Biochemist: A lone tyrosine stands out in this site, on the N-terminal stretch beside a largely hydrophobic helical surface. The target is a putative plasmid stabilization protein from Pseudomonadaceae.

Its sequence is: MPQYRISNAARVDIVDILRLSQTQFGDQARQRYQALILAALQALADTPYRIGSHERGEVAPGLRSYHLSYSRQQAKHPHGTVKSPRHVVFYRVANDEVIEVVRLLHDAMDVQLHLADD

The starting nanobody, numbered sequentially rather than by an antibody scheme, is: QVQLVESGGGSVQAGGSLRLSCAASGNTRSLFLMGWFRQGPGKEREGVASIIPEGGFKYYTDSVKGRFTISQDNAKNTIYLQMNSLKPEDTAMYFCAGNTNGEVSVSRPSIYDYWGRGTQVTVSS

Computed backbone of the complex, before any changes:
Amino acid sequence: MPQYRISNAARVDIVDILRLSQTQFGDQARQRYQALILAALQALADTPYRIGSHERGEVAPGLRSYHLSYSRQQAKHPHGTVKSPRHVVFYRVANDEVIEVVRLLHDAMDVQLHLADD
Amino acid sequence: QVQLVESGGGSVQAGGSLRLSCAASGNTRSLFLMGWFRQGPGKEREGVASIIPEGGFKYYTDSVKGRFTISQDNAKNTIYLQMNSLKPEDTAMYFCAGNTNGEVSVSRPSIYDYWGRGTQVTVSS
């Protein structure tokens, strides 16, 4: 079974994404997006450098990105799949390939503004 | 601190159903991951199911998929384990567990900081 860690900031990101999906598109859309996020996090925990993963050292040391669209096919749910995912998982690979999820940000967001820290 | 109290254990014949509850008290807003482990006689503690209450992410070990369902009632700070199609090999002490540090695993007891005292489930043939 894969193991990973979710940062406090990423927890807030996930809650906000799912709440917005439910508010704008209803319960079935939220459930589909939840399944997509879960599939992506499990896929990254299993294979941290998988296809769709990109080095983002220009944003922060050791940072990697993975767009949720790369997990659409693995995220099948009884209520369908997410048609046009819009979020990117930002993460780091810790010792022994355990990942830490740093943020989940909308693909239109300026990553420097949301990931540049002291 | 968080306290976890299990209930709902008992004896049932094979093929039957039971529902376990785990009520959390104390600083429950800090809980990130909650789950169920079990330990049979002479066996190591093994994971059963886990849930991240924020977002409702659910995880199951292969041995229980399709038979057991984890669920939550956040208003009562309680999680449940609905156990259907019970088999004699499901006989064990069932423990509720939780953590606050953001680690996710259905199978690794070491990532859980809080544990209940357990509730016994006995499945007779």
């Amino acid at each position: 079974m894969p193991q990973y860690r979710i940062s406090n900031a990423a927890r807030v990101d996930i809650v906000d994404i799912l709440r917005l999906s439910q508010t704008q598109f209803g319960d079935q859309a939220r459930q589909r997006y939840q399944a997509l996020i879960l599939a992506a996090l499990q896929a990254l925990a299993d294979t941290p450098y998988r296809i769709g993963s990109h080095e983002r050292g220009e944003v922060a040391p050791g940072l990697r990105s993975y767009h949720l669209s790369y997990s659409r096919q693995q995220a099948k749910h009884p209520h369908g799949t997410v048609k046009s995912p819009r979020h990117v998982v930002f993460y780091r690979v810790a010792n022994d390939e355990v990942i830490e999820v740093v943020r989940l940000l909308h693909d239109a967001m300026d990553v420097q503004l949301h990931l540049a820290d002291d | 601190q968080v306290q976890l109290v299990e209930s709902g254990g008992g004896s049932v014949q094979a093929g039957g159903s039971l529902r376990l509850s785990c009520a959390a008290s104390g600083n429950t807003r800090s809980l990130f991951l909650m789950g169920w482990f079990r330990q049979g006689p002479g066996k190591e503690r093994e994971g059963v199911a886990s849930i991240i209450p924020e977002g409702g992410f659910k995880y199951y070990t292969d041995s229980v998929k399709g038979r057991f369902t984890i669920s939550q009632d956040n208003a009562k700070n309680t999680i449940y384990l609905q156990m259907n199609s019970l088999k004699p090999e499901d006989t064990a002490m069932y423990f509720c567990a939780g953590n606050t540090n953001g680690e996710v695993s259905v199978s690794r007891p070491s990532i859980y900081d809080y544990w209940g005292r357990g509730t016994q489930v006995t499945v007779s043939s």

Structural biologist: All the structures and binding effects here are model predictions, so experiments might show something different.

Biochemist: What does T100D do in the binder's CDR3?

Structural biologist: T100 has no consistent contact with the target, and computed binding is essentially unchanged. The aspartate only grazes target R11, probably too little for the opposite charges to help. The starting design remains the incumbent, our best so far.

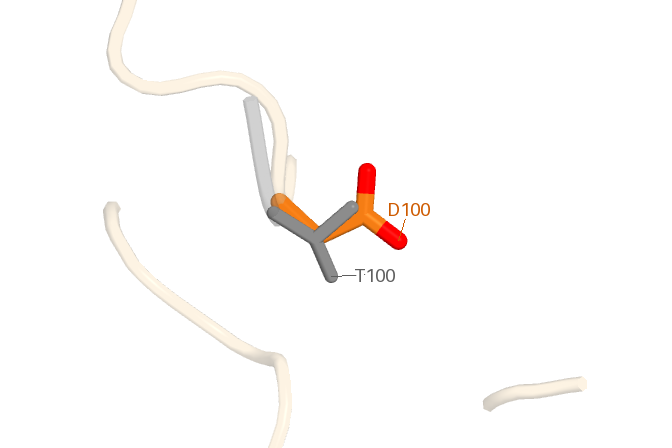
Binder mutation T100D, with the old side chain gray and the new one orange; target residues, blue in close-ups, are too distant to appear here. Dashes in these pictures mark polar contacts in a single prediction; the text goes by what most predictions agree on, which may be fewer bonds.

Biochemist: And S105Y, in the same loop?

Structural biologist: S105 lightly brushes target P2 and Q3. Tyrosine brings a large predicted loss, and the binder can no longer be placed reliably. The ring may be too bulky this near the target's N terminus.

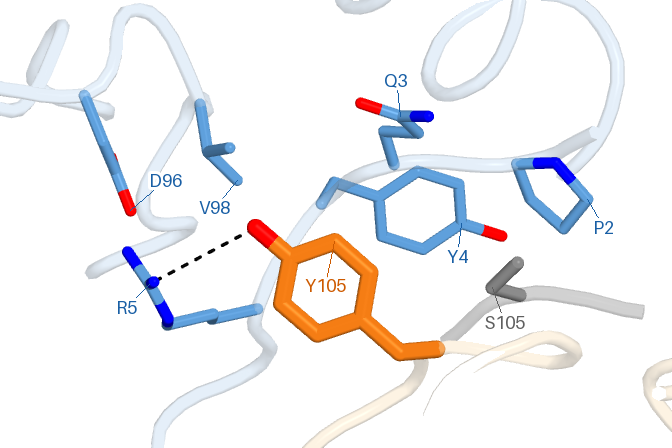
S105Y, with target residues including P2, Q3, Y4 and R5.

Biochemist: Binder E103, also in CDR3, rests against target R5. What about E103D?

Structural biologist: Predicted affinity decreases. There is no dependable complex to inspect, but the charge is the same, so I suspect the shorter side chain reaches R5 less well.

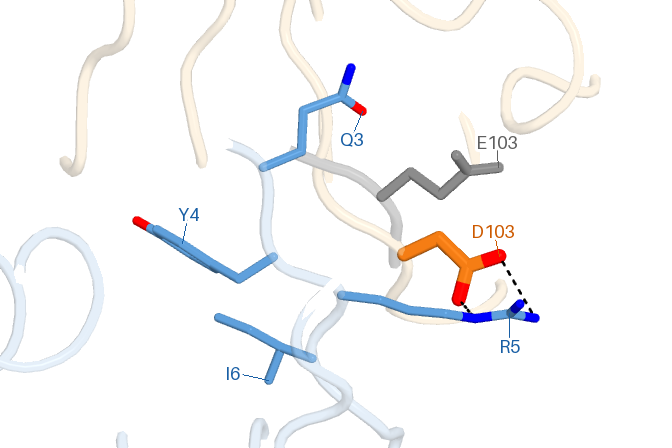
E103D beside target Q3, Y4, R5 and I6.

Biochemist: What if E103R reverses the charge next to R5?

Structural biologist: Computed binding stays about level, so the incumbent stands. The arginine hydrogen-bonds to target Q3, while binder R108 loses its own bond to Q3, perhaps an even trade. A negative charge seems dispensable here.

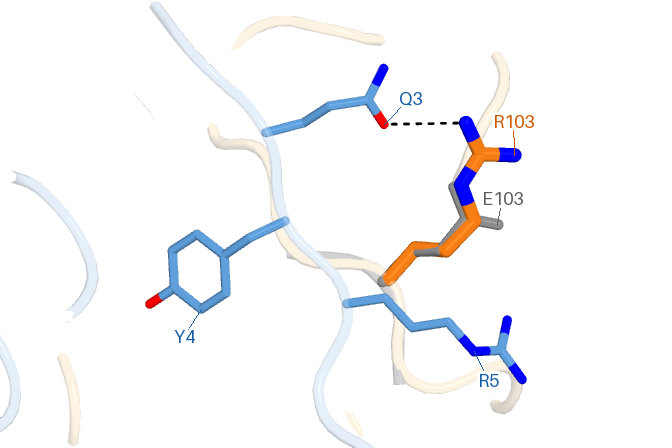
E103R beside target Q3, Y4 and R5.

Biochemist: In CDR2, binder E54 lies against target V15. How does E54L fare?

Structural biologist: That variant is far less likely to bind, by the model, and its placement is uncertain. Leucine might seem a natural partner for valine, but target R11 is also nearby and may favor the carboxylate.

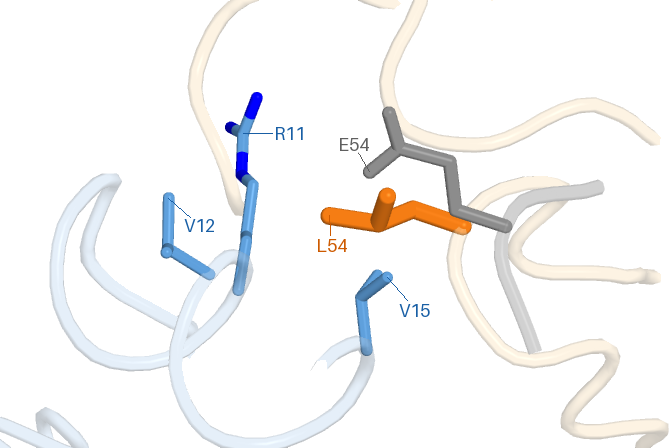
E54L near target R11, V12 and V15.

Biochemist: What happens with I111L in CDR3?

Structural biologist: I111 makes no lasting contact with the target. The mutation is computed to be unfavorable, with no well-defined binding mode. The contacts don't explain why.

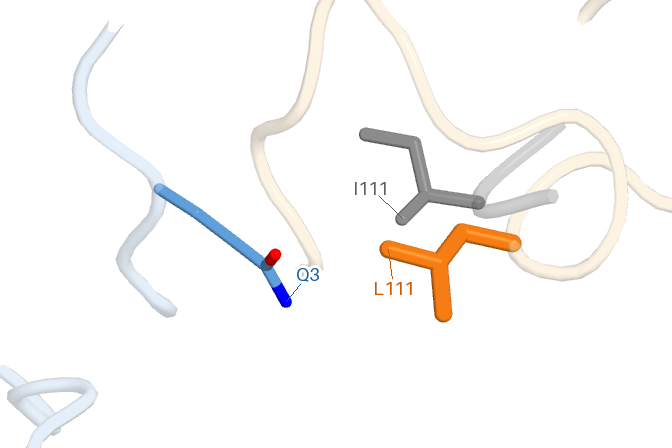
I111L with target Q3.

Biochemist: And F32M, in CDR1?

Structural biologist: F32 sits against target I6 and R11. With methionine, computed binding goes down sharply, and no convincing arrangement emerges. A flexible chain probably cannot replace a flat ring lying against isoleucine and arginine.

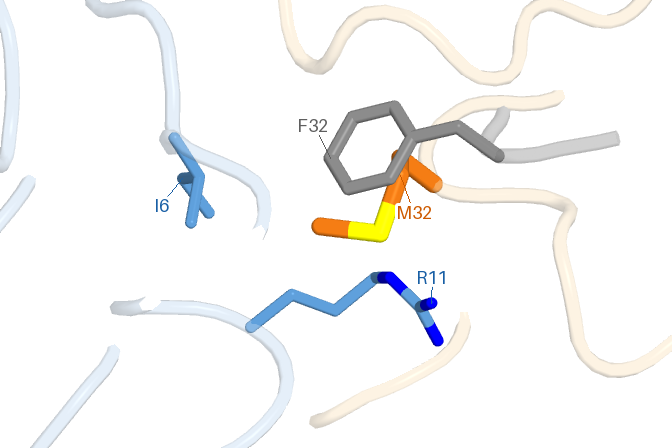
F32M next to target I6 and R11.

Biochemist: Binder R108 in CDR3 leans on target Q3 and hydrogen-bonds to it. What does R108N give?

Structural biologist: A predicted gain, making this variant the incumbent. Asparagine keeps a hydrogen bond to Q3 without the packing. A short, neutral amide may make that bond with less flexibility to give up.

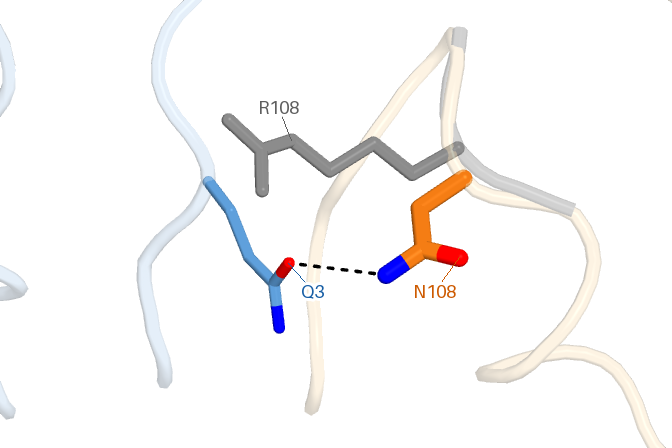
R108N with target Q3.

Biochemist: How about G56R in CDR2, on that background?

Structural biologist: The backbone of G56 hydrogen-bonds to target Q34. Predicted affinity decreases greatly, leaving no trustworthy geometry. Arginine may crowd the helix near target R30, another positive charge, or the turn may need glycine's backbone freedom.

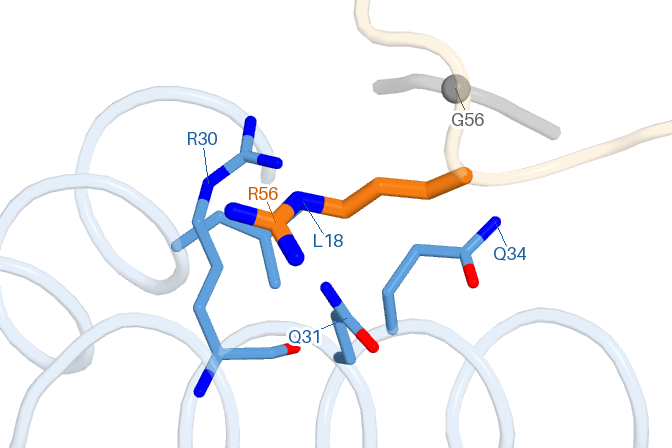
G56R laid onto the earlier design's pose, with target L18, R30, Q31 and Q34.

Biochemist: Binder T100 still lacks a steady partner. Does T100D behave differently alongside N108?

Structural biologist: Again there is no appreciable predicted change, and the aspartate just skims target R11. The incumbent keeps threonine.

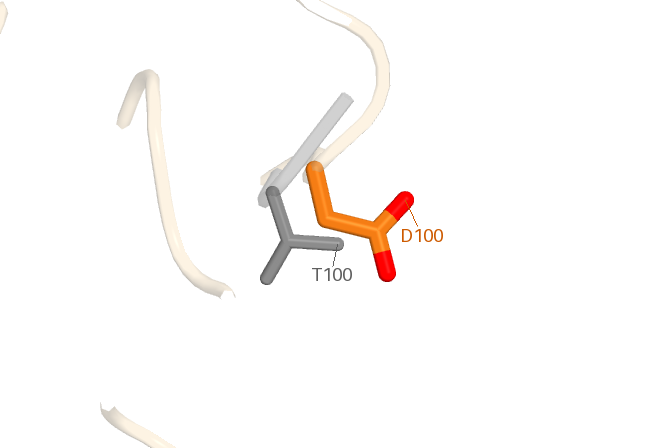
T100D, with no target residue near enough to draw.

Biochemist: What about F32N, replacing the ring that meets target I6 and R11?

Structural biologist: It is computed to be strongly unfavorable, and the complex is poorly defined. Since neither methionine nor a small polar amide substitutes, the ring's size and shape probably matter.

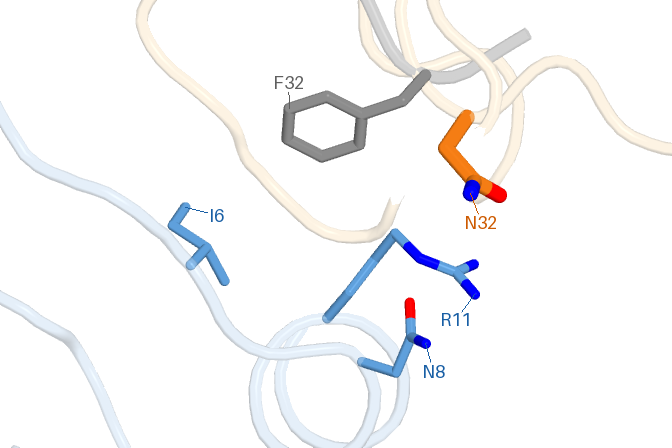
F32N among target I6, N8 and R11.

Biochemist: In the incumbent, S105 rests on target Q3. What does S105A do?

Structural biologist: Computed binding goes down steeply, with no reliable placement. Bulk alone therefore cannot explain this position. Serine may offer both small size and a hydroxyl that supports the loop, though the contacts don't establish that.

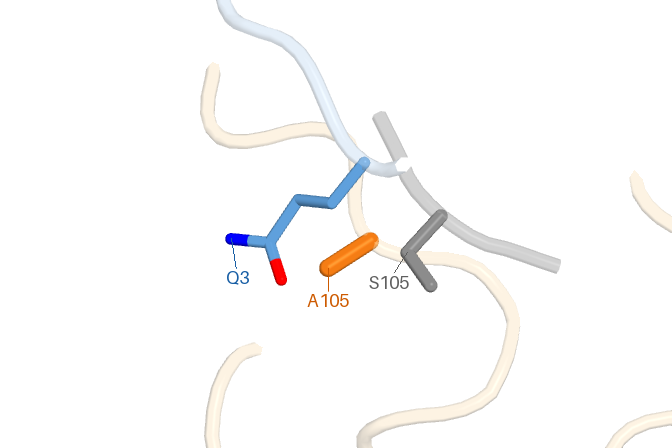
S105A laid onto the earlier design's pose, with target Q3.

Biochemist: And Y59F in CDR2?

Structural biologist: Binder Y59 hydrogen-bonds to the site's tyrosine, Y4, and lies against both Y4 and target L38. Removing its hydroxyl gives a predicted loss. Phenylalanine retains only L38, and a hydrogen bond from the incumbent's E103 to target Q3 also disappears. The hydroxyl likely holds the ring against Y4.

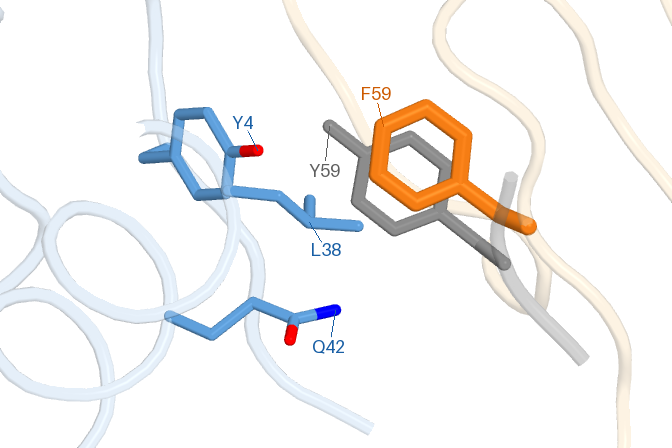
Y59F with target Y4, L38 and Q42.

Biochemist: So binder E103 now bonds to target Q3 as well as touching R5. What comes of E103Y?

Structural biologist: Predicted affinity increases, and this variant becomes the incumbent, retaining N108. Tyrosine gives up the Q3 bond but stays against R5. Taken with aspartate and arginine, this suggests that reach and surface matter more than charge, with a ring giving R5 a broad face to lie on.

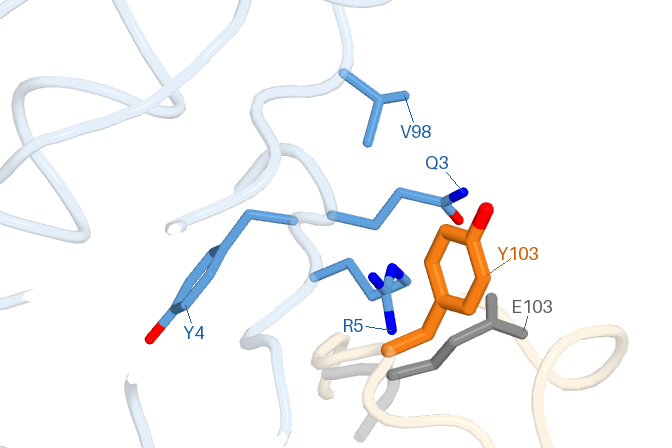
E103Y beside target Q3, Y4, R5 and V98.

Biochemist: What about its neighbor, with V104I?

Structural biologist: Binder V104 forms a backbone-to-backbone hydrogen bond with target Y4 and nestles against Y4 and I6. Isoleucine causes a large predicted loss. All those contacts persist, so they don't explain it; possibly the extra carbon strains a snug fit.

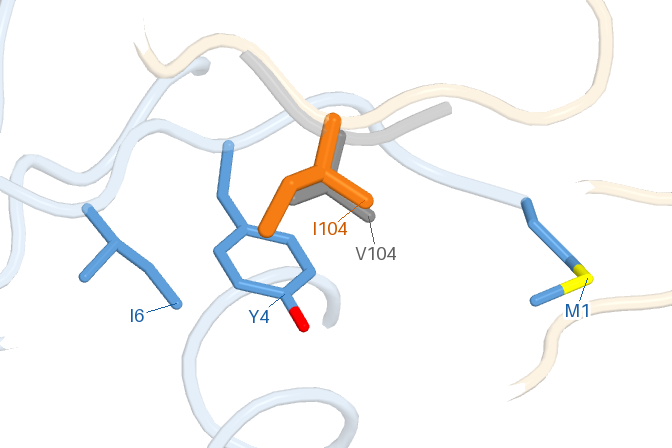
V104I with target M1, Y4 and I6.

Biochemist: In CDR2, the backbone of G55 hydrogen-bonds to target Q34. How does G55L do?

Structural biologist: The variant is more likely to bind, by the model, and takes over as incumbent. Leucine preserves that bond and reaches target I14. Elsewhere, binder Y59 picks up packing against target Y4, while binder F57 loses touch with target L18. Covering more hydrophobic helix surface at I14 plausibly accounts for the gain.

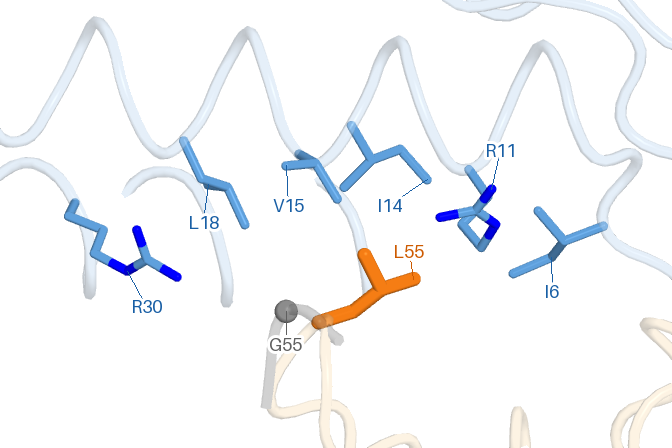
G55L with target residues including I14, V15 and L18.

Biochemist: Which design is best overall?

Structural biologist: The one carrying G55L, E103Y and R108N. It shows a large predicted gain over the start, with a confidently modelled interface.

Its sequence is: QVQLVESGGGSVQAGGSLRLSCAASGNTRSLFLMGWFRQGPGKEREGVASIIPELGFKYYTDSVKGRFTISQDNAKNTIYLQMNSLKPEDTAMYFCAGNTNGYVSVSNPSIYDYWGRGTQVTVSS

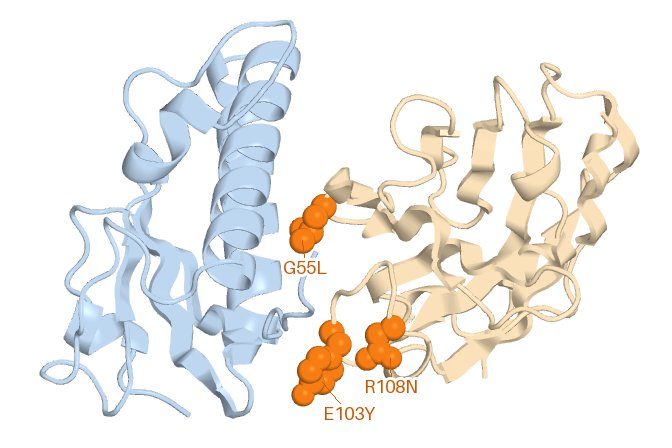
The whole final complex, target pale blue and binder pale orange, with side chains that differ from the start as orange spheres.

Biochemist: What does this target want from a binder?

Structural biologist: The predictions favor a CDR3 that pairs with the target's N-terminal backbone, binder G102 with target I6 and binder V104 with target Y4. Along that loop they prefer valine at 104, serine at 105, tyrosine at 103 against target R5, and a short amide at 108 bonding to target Q3.

Toward the helices, they favor binder F32 against target I6 and R11, and binder E54, which forms a salt bridge with R11 in the final model. Binder L55 and G56 hold target Q34 through their backbones, with the leucine also covering I14. Binder F57, never varied, meets target I14, Q34, I37 and L38, while binder Y59 offers its hydroxyl to target Y4.

They disfavor losing the binder's ring at 32 or hydroxyl at 59, placing leucine at 54 or arginine at 56, shortening 103, and putting alanine or tyrosine at 105. Even the conservative V104I and I111L lower predicted affinity.